The site on this bacterial thioesterase family protein posed a mixed chemical problem: a binder had to cover nonpolar side chains on exposed strands while accommodating polar backbone groups and nearby charges.

Target sequence: MAQEVNNGYRHILPIQIRFNDVDKFGHVNNTVYFQFYDTAKTEYFATVCEDVDWERVAIVVAKIEADFVSQIKAGDHIAARTRTMKIGNKSFHLEQDIIDVDTLEVKCRCASVMVLYDLEHHQTMPFPEAWRQAIRQYDGLE

Starting minibinder, 78 residues: GEQARREFNAARAKALAIGEEIKREYGLRPEQLDIQTAAKESDTLLEFRFFFFRVDFDDDGDPHVELLSSATFRAKKN

This is the structural model for those sequences.
């Protein structure tokens, strides 16, 4: 069954570039890119997964790989796109990119591996079945 | 608002310094430490909690996560 996709992404979050995000040369610093990814990740999970007690669960970034395709500048209009690519036994794999919304150019992309952690019991926790089903339906996974 | 953002940035700076100390103490490579945050705000209080996770991969390539430490920073609201 075909999913309605925006180049394979359903979750799209406009990102506001703030004055302090930009260095003295007019470019967004690489560390700020990861802040954009984190904001989009948080909004993505808030949209897709509603039944988890977020005060007791942490999403830990076990691995992150990033490509810096072209620089984001202060005047750019950008959005972050987020999707789950794979749901593993104890982990799940996200893909994110940041696009220029006027040109549709991909400015950077990121792939990450996430692990759920139970803050109360101090251990990794199993991926809730309701969460697996919600993500599969949202991102068109099998 | 503006106070919350300022206080968070101050707390984050301290948490990053703690993270550097943890990496030295445990001999961790930069990718082996992940820092996660939680924030609470009431009418009178701002609270920022930082959790310092060690990340390793086992022989099967599966990630393993351990909470090494946490730090909590509180500020009174005006």
């Amino acid at each position: 069954m075909a999913q309605e996709v925006n180049n394979g992404y359903r979750h799209i979050l406009p990102i506001q570039i703030r004055f302090n995000d930009v260095d003295k040369f007019g470019h967004v610093n690489n560390t700020v890119y990861f802040q954009f990814y984190d904001t989009a990740k948080t909004e993505y999970f808030a949209t897709v997964c509603e039944d988890v007690d977020w005060e007791r669960v942490a999403i830990v970034v076990a691995k992150i790989e990033a490509d810096f395709v072209s620089q984001i500048k202060a005047g750019d209009h950008i959005a972050a796109r987020t999707r789950t690519m794979k749901i593993g036994n104890k982990s799940f794999h996200l893909e994110q990119d940041i696009i220029d919304v006027d040109t549709l150019e991909v400015k950077c992309r990121c792939a990450s591996v996430m692990v759920l952690y139970d803050l109360e019991h101090h251990q990794t926790m199993p991926f809730p079945e309701a969460w697996r089903q919600a993500i599969r339906q949202y991102d068109g996974l099998e | 608002g503006e106070q919350a953002r300022r206080e968070f940035n101050a707390a984050r700076a301290k948490a990053l310094a703690i993270g550097e100390e943890i990496k030295r103490e445990y001999g961790l490579r930069p990718e082996q430490l992940d820092i996660q945050t939680a924030a609470k705000e009431s009418d009178t209080l701002l609270e920022f909690r930082f959790f310092f996770f060690r990340v390793d991969f086992d022989d099967d390539g599966d990630p393993h996560v351990e909470l090494l430490s946490s730090a909590t920073f509180r500020a009174k609201k005006n």

All structures and outcomes described here were computed, and none reflects a measurement of binding. Substitutions refer to the binder, and each candidate was built on, and compared with, the best design so far.

The first candidate carried D34N in strand 1, where Asp34 lay against target Val60 and Val61 and hydrogen-bonded to the Val61 backbone. The substitution was predicted to be deleterious. Asn34 kept the hydrogen bond but packed only against Val60, and binder Gln36 lost its contacts with target Ile59. These losses may have outweighed new packing by binder Pro63 and Val65.

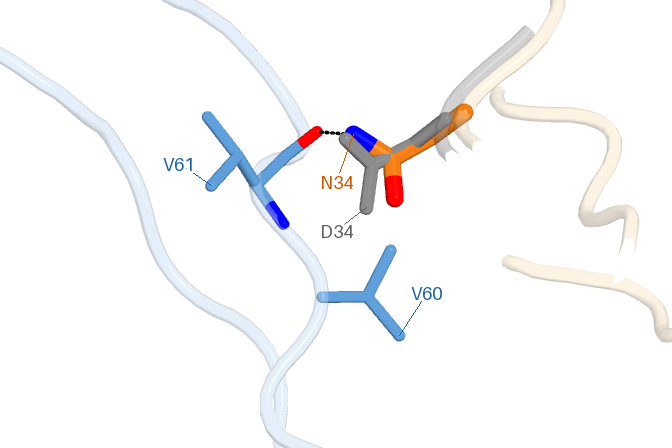
D34N beside target Val60 and Val61, with the old side chain gray, the new one orange and target residues blue. The close-ups each come from a single predicted structure, whose polar contacts are dashed; some don't hold up in repeat predictions, and the text doesn't count them.

D34Y was next combined with V65F and L67K in strand 3, where Val65 contacted target Val60, Val115 and Tyr117, and Leu67 also met Tyr117. Predicted binding was sharply reduced, and the binder could not be placed reliably. The added rings may have crowded the interface, or lysine may have covered Tyr117 poorly.

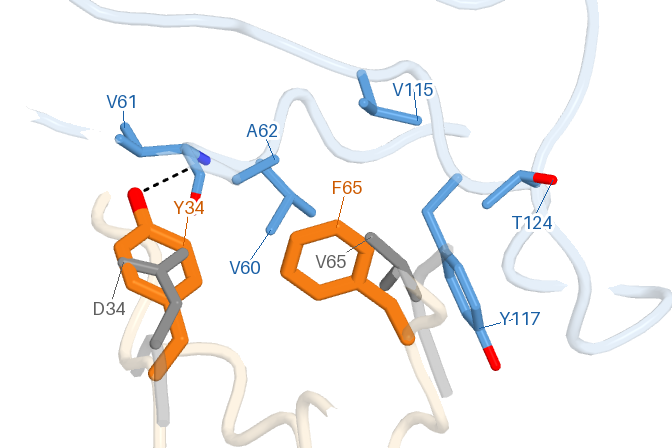
V65F and D34Y with target Val60, Val61, Val115 and Tyr117.

R12V and F53E replaced a helix 1 arginine that grazed target Gln35 and a strand 2 phenylalanine resting on target Ala58, Val60 and Tyr117. The pair was computed to be highly unfavorable. No dependable pose emerged, although burying a carboxylate on that nonpolar patch would plausibly be costly.

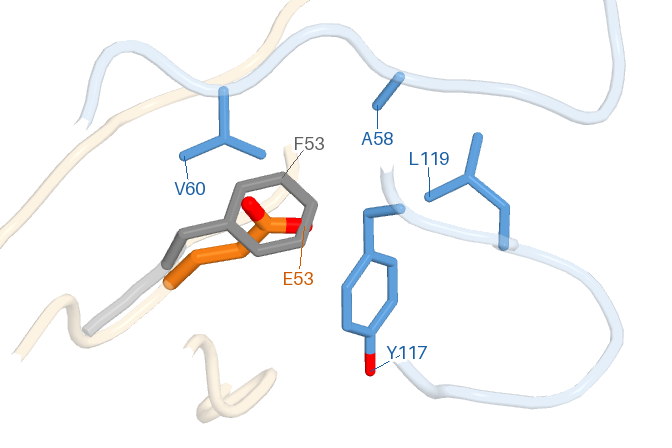
F53E, laid onto the earlier design's pose, with target Ala58, Val60 and Tyr117.

Another candidate joined Q36M, F53H and V55L. Gln36 had hydrogen-bonded to the backbone of target Ile59, Phe53 had covered the nonpolar patch, and Val55 in strand 2 had touched target Ala62. The combination was predicted to be strongly deleterious, and its binding geometry was uncertain. Methionine's lack of an amide and histidine's greater polarity were both possible causes.

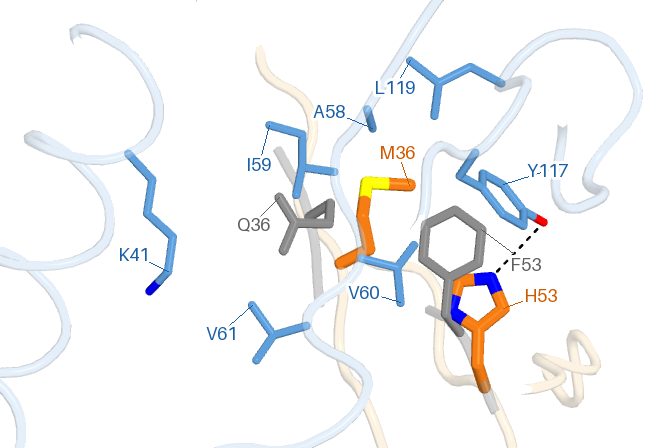
Q36M and F53H near target Lys41, Ile59, Val60 and Tyr117.

D34E and Q36E altered the strand 1 residues that bonded to the target backbone at Val61 and Ile59. Predicted binding was reduced. Glu34 retained its packing without the hydrogen bond, while Glu36 left Ile59 to touch Val60 and bond to the Val61 backbone. This rearrangement apparently did not make up for the original bonds.

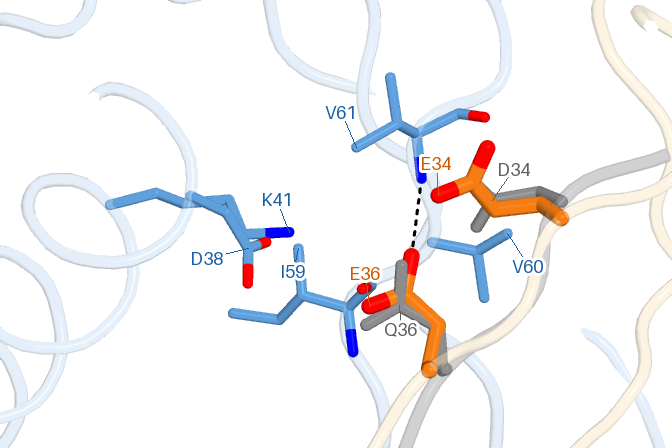
Q36E and D34E alongside target Ile59, Val60 and Val61.

T37H changed a strand 1 threonine that had no persistent contact with the target. It was predicted to be beneficial and was carried forward. His37 brushed target Asp38, suggesting a weak polar attraction, though so marginal a contact hardly explained the gain.

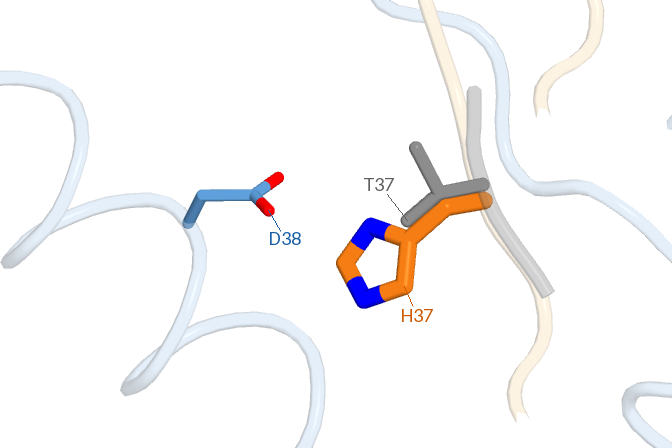
T37H and target Asp38.

R5E, A38V and F51Y were then introduced together. Arg5 in helix 1 had sat against the like-charged target Arg18, Ala38 in strand 1 had just reached target Trp54, and Phe51 in strand 2 had contacted target Leu119. Predicted binding improved, and all three joined His37 in the best design so far. Glu5 formed a salt bridge with Arg18, Val38 packed against Trp54, and Tyr51 stayed on Leu119. Relief of repulsion and fuller nonpolar contact could each have contributed.

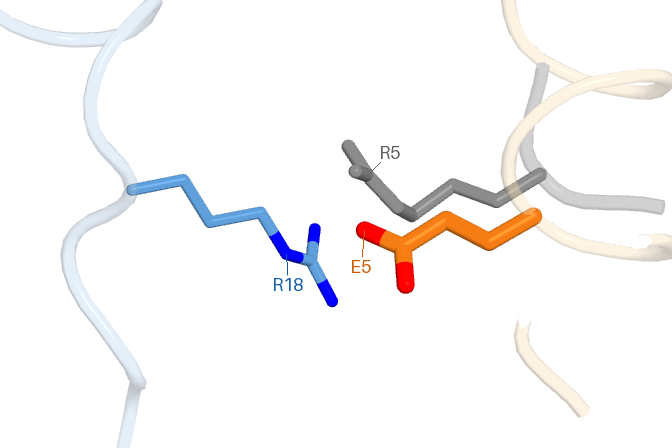
R5E and target Arg18.

E5S, K40R and V65L replaced that glutamate, a strand 1 lysine salt-bridged to target Glu55, and the valine lying on target Val60, Val115 and Tyr117. The set was computed to be very unfavorable, with no trustworthy placement of the binder. Disturbed charge pairing or a poorly fitting leucine might have been responsible.

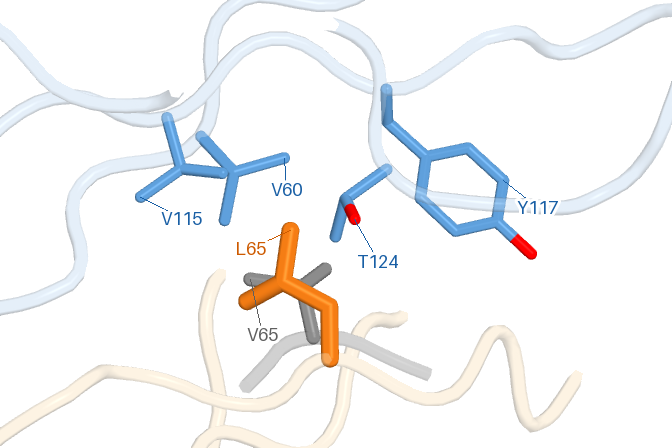
V65L among target Val60, Val115, Tyr117 and Thr124.

E5R with D34E reversed the charge facing target Arg18 and lengthened the aspartate bonded to target Val61. A large reduction in predicted binding followed. Arg5 again stood near a like charge, and Glu34 lacked the backbone hydrogen bond. Either could have outweighed a new contact between binder Gln36 and target Val60.

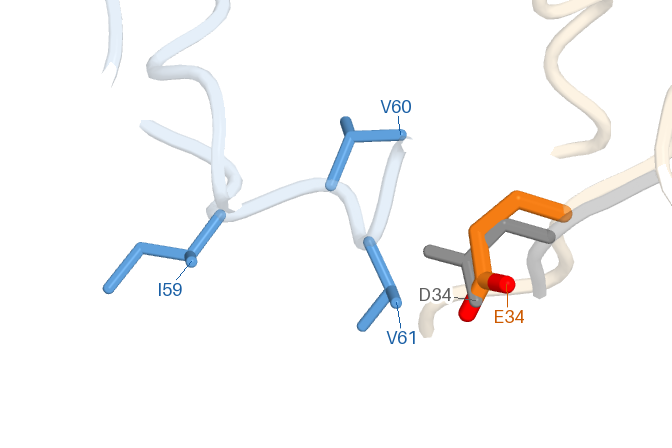
D34E with target Ile59, Val60 and Val61.

In strand 2, V55L and F57V changed two residues that touched target Ala62, with Phe57 also reaching target Lys63. This candidate was predicted to be markedly deleterious. Leu55 still met Ala62, but Val57 made no lasting contact. Valine was probably too short there, although a cost from Leu55 could not be excluded.

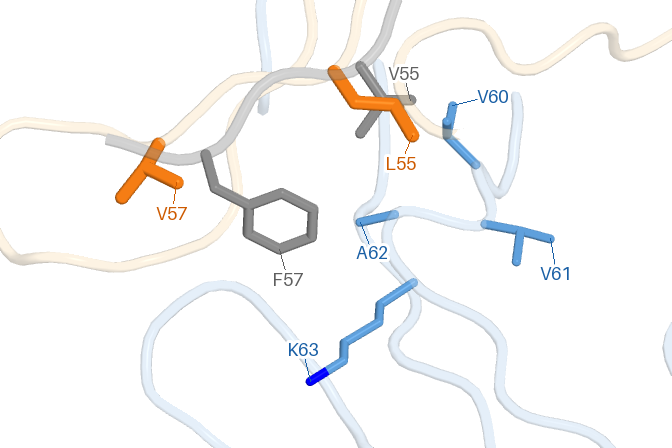
V55L and F57V near target Ala62 and Lys63.

D34E was also paired with V38Q, altering the residues that bonded to target Val61 and leaned on target Trp54. Predicted binding was greatly reduced. Gln38 stayed against Trp54 and hydrogen-bonded to the target backbone at Trp54 and Val57, but Glu34 again lacked its bond, and binder Gln36 no longer packed against target Ile59. The new bonds apparently could not offset these losses and any cost of removing water from glutamine.

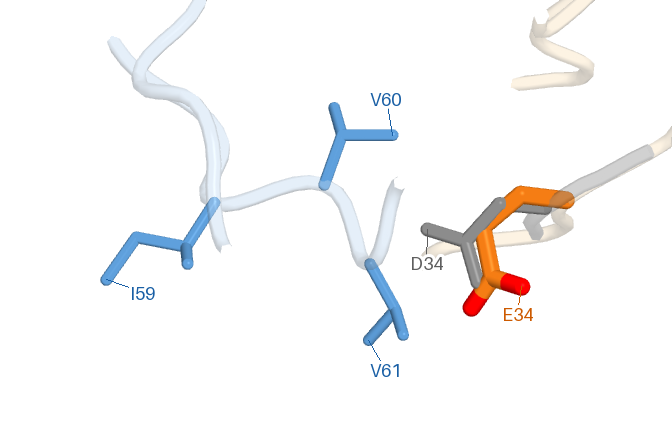
D34E beside target Ile59, Val60 and Val61.

E5D, Q36A and F53R affected the partner of target Arg18, the glutamine now bonded to both target Lys41 and Ile59, and the ring over the nonpolar patch. Together they were computed to be strongly unfavorable, leaving the pose unresolved. Alanine cannot form side-chain hydrogen bonds, and arginine may have suited the patch as poorly as glutamate.

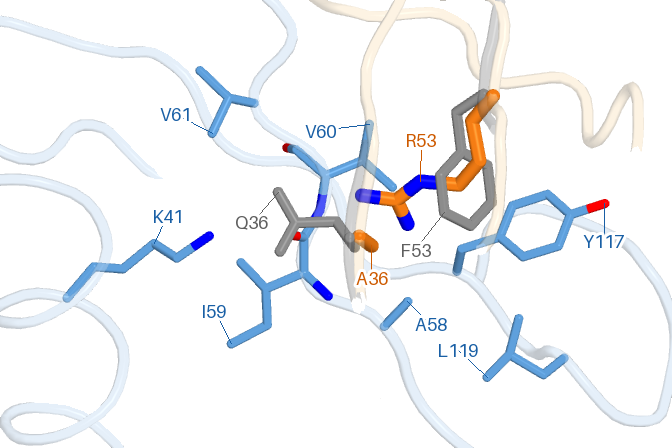
F53R and Q36A, laid onto the earlier design's pose, with target Lys41, Ile59, Val60 and Tyr117.

F57L alone replaced the ring spanning target Ala62 and Lys63. The substitution was predicted to be deleterious. Leu57 touched only Lys63, so the smaller side chain probably covered less of the target strand.

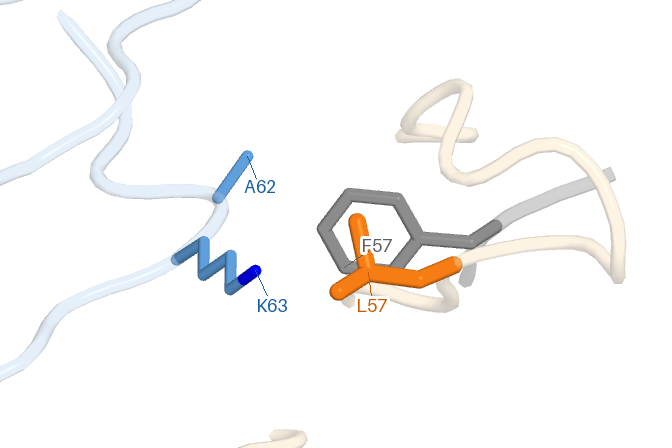
F57L with target Ala62 and Lys63.

P63K exchanged a strand 3 proline nestled against target Ala62 and Val115. Predicted binding was severely reduced, and no reliable complex was obtained. A long, charged side chain probably fitted this nonpolar spot badly, and proline's rigidity may also have mattered.

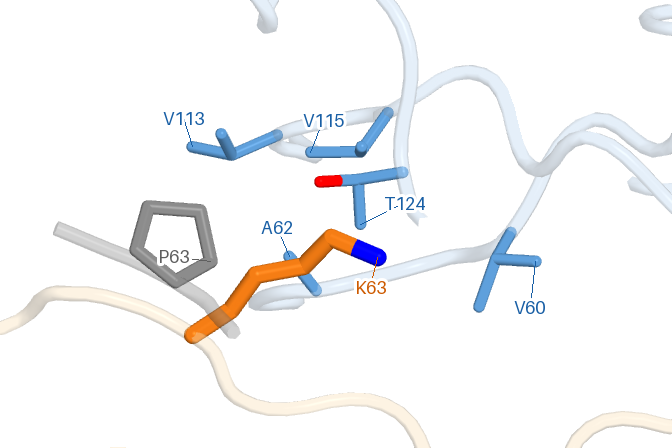
P63K near target Ala62, Val113 and Val115.

R12L, D34L and F53V put aliphatic residues at positions that had contacted target Gln35, the Val61 backbone and the patch around Val60, respectively. The result was computed to be highly unfavorable, and the new contacts could not be assigned. Leucine has no polar side-chain group to offer the backbone, and valine may have left the patch partly uncovered.

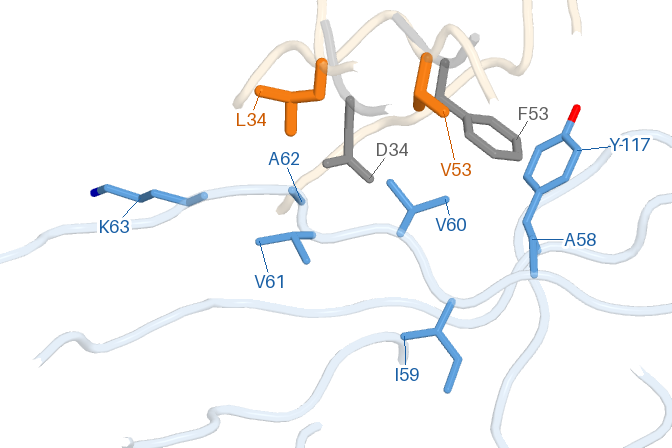
D34L and F53V with target Ala58, Val60, Val61 and Tyr117.

Q36I on its own replaced the glutamine that hydrogen-bonded to target Lys41 and the Ile59 backbone. It was predicted to be strongly deleterious. Ile36 instead lay against target Ala58 and Val60, and binder Val38 gained contact with target Glu55. Nonpolar packing appeared to be a poor exchange for the amide's hydrogen bonds.

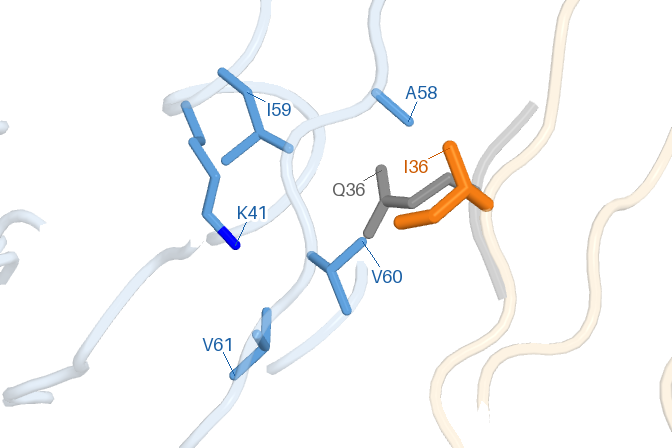
Q36I among target Lys41, Ala58, Ile59 and Val60.

N9D and F57I changed a helix 1 asparagine without a stable target contact and the phenylalanine on target Ala62 and Lys63. The pair was computed to be favorable, and both were kept. Asp9 formed a salt bridge with target Arg18 and a hydrogen bond with target Asn20, while Ile57 touched only Lys63. Binder Val65 gained contact with target Thr124, and binder Pro63 lost target Ala62. The new polar contacts may have offset reduced packing, but neither substitution was tested alone.

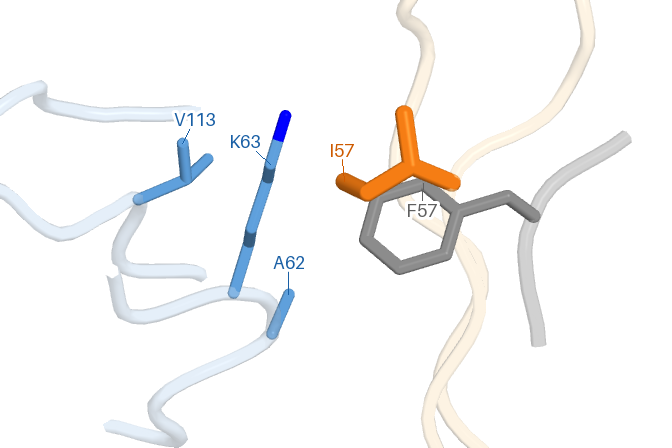
F57I with target Ala62, Lys63 and Val113.

This candidate was the best overall, carrying R5E, N9D, T37H, A38V, F51Y and F57I. Its predicted binding was greatly improved over the start, and its interface was modelled with confidence.

Final sequence: GEQAEREFDAARAKALAIGEEIKREYGLRPEQLDIQHVAKESDTLLEFRFYFFRVDIDDDGDPHVELLSSATFRAKKN

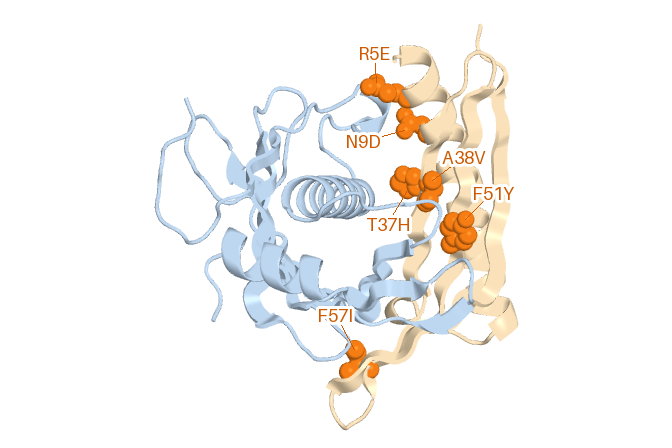
The whole final complex, with the target pale blue, the binder pale orange and side chains that differ from the start as orange spheres.

Overall, the predictions favored a nonpolar center, with binder Phe53 over target Ala58, Val60 and Tyr117, and compact Pro63 and Val65 against target Val115. Binder Val38, Tyr51, Val55 and Leu67 extended this packing, and position 57 appeared to need a hydrophobic side chain long enough to reach target Lys63. Along the target strand, the preference was for Asp34 and Gln36, which in the final model hydrogen-bonded to the target's Val61 backbone and Lys41, respectively. Acidic residues at binder positions 5 and 9 accompanied gains near target Arg18, with Asp9 holding the final salt bridge, while binder Lys40 paired with target Glu55.

The predictions disfavored replacing Asp34 even with asparagine, making position 36 nonpolar, or placing lysine at position 63. Candidates with a charged or smaller residue at 53, a larger one at 65, or arginine at 5 also fared poorly, although these substitutions were only examined in combination with others.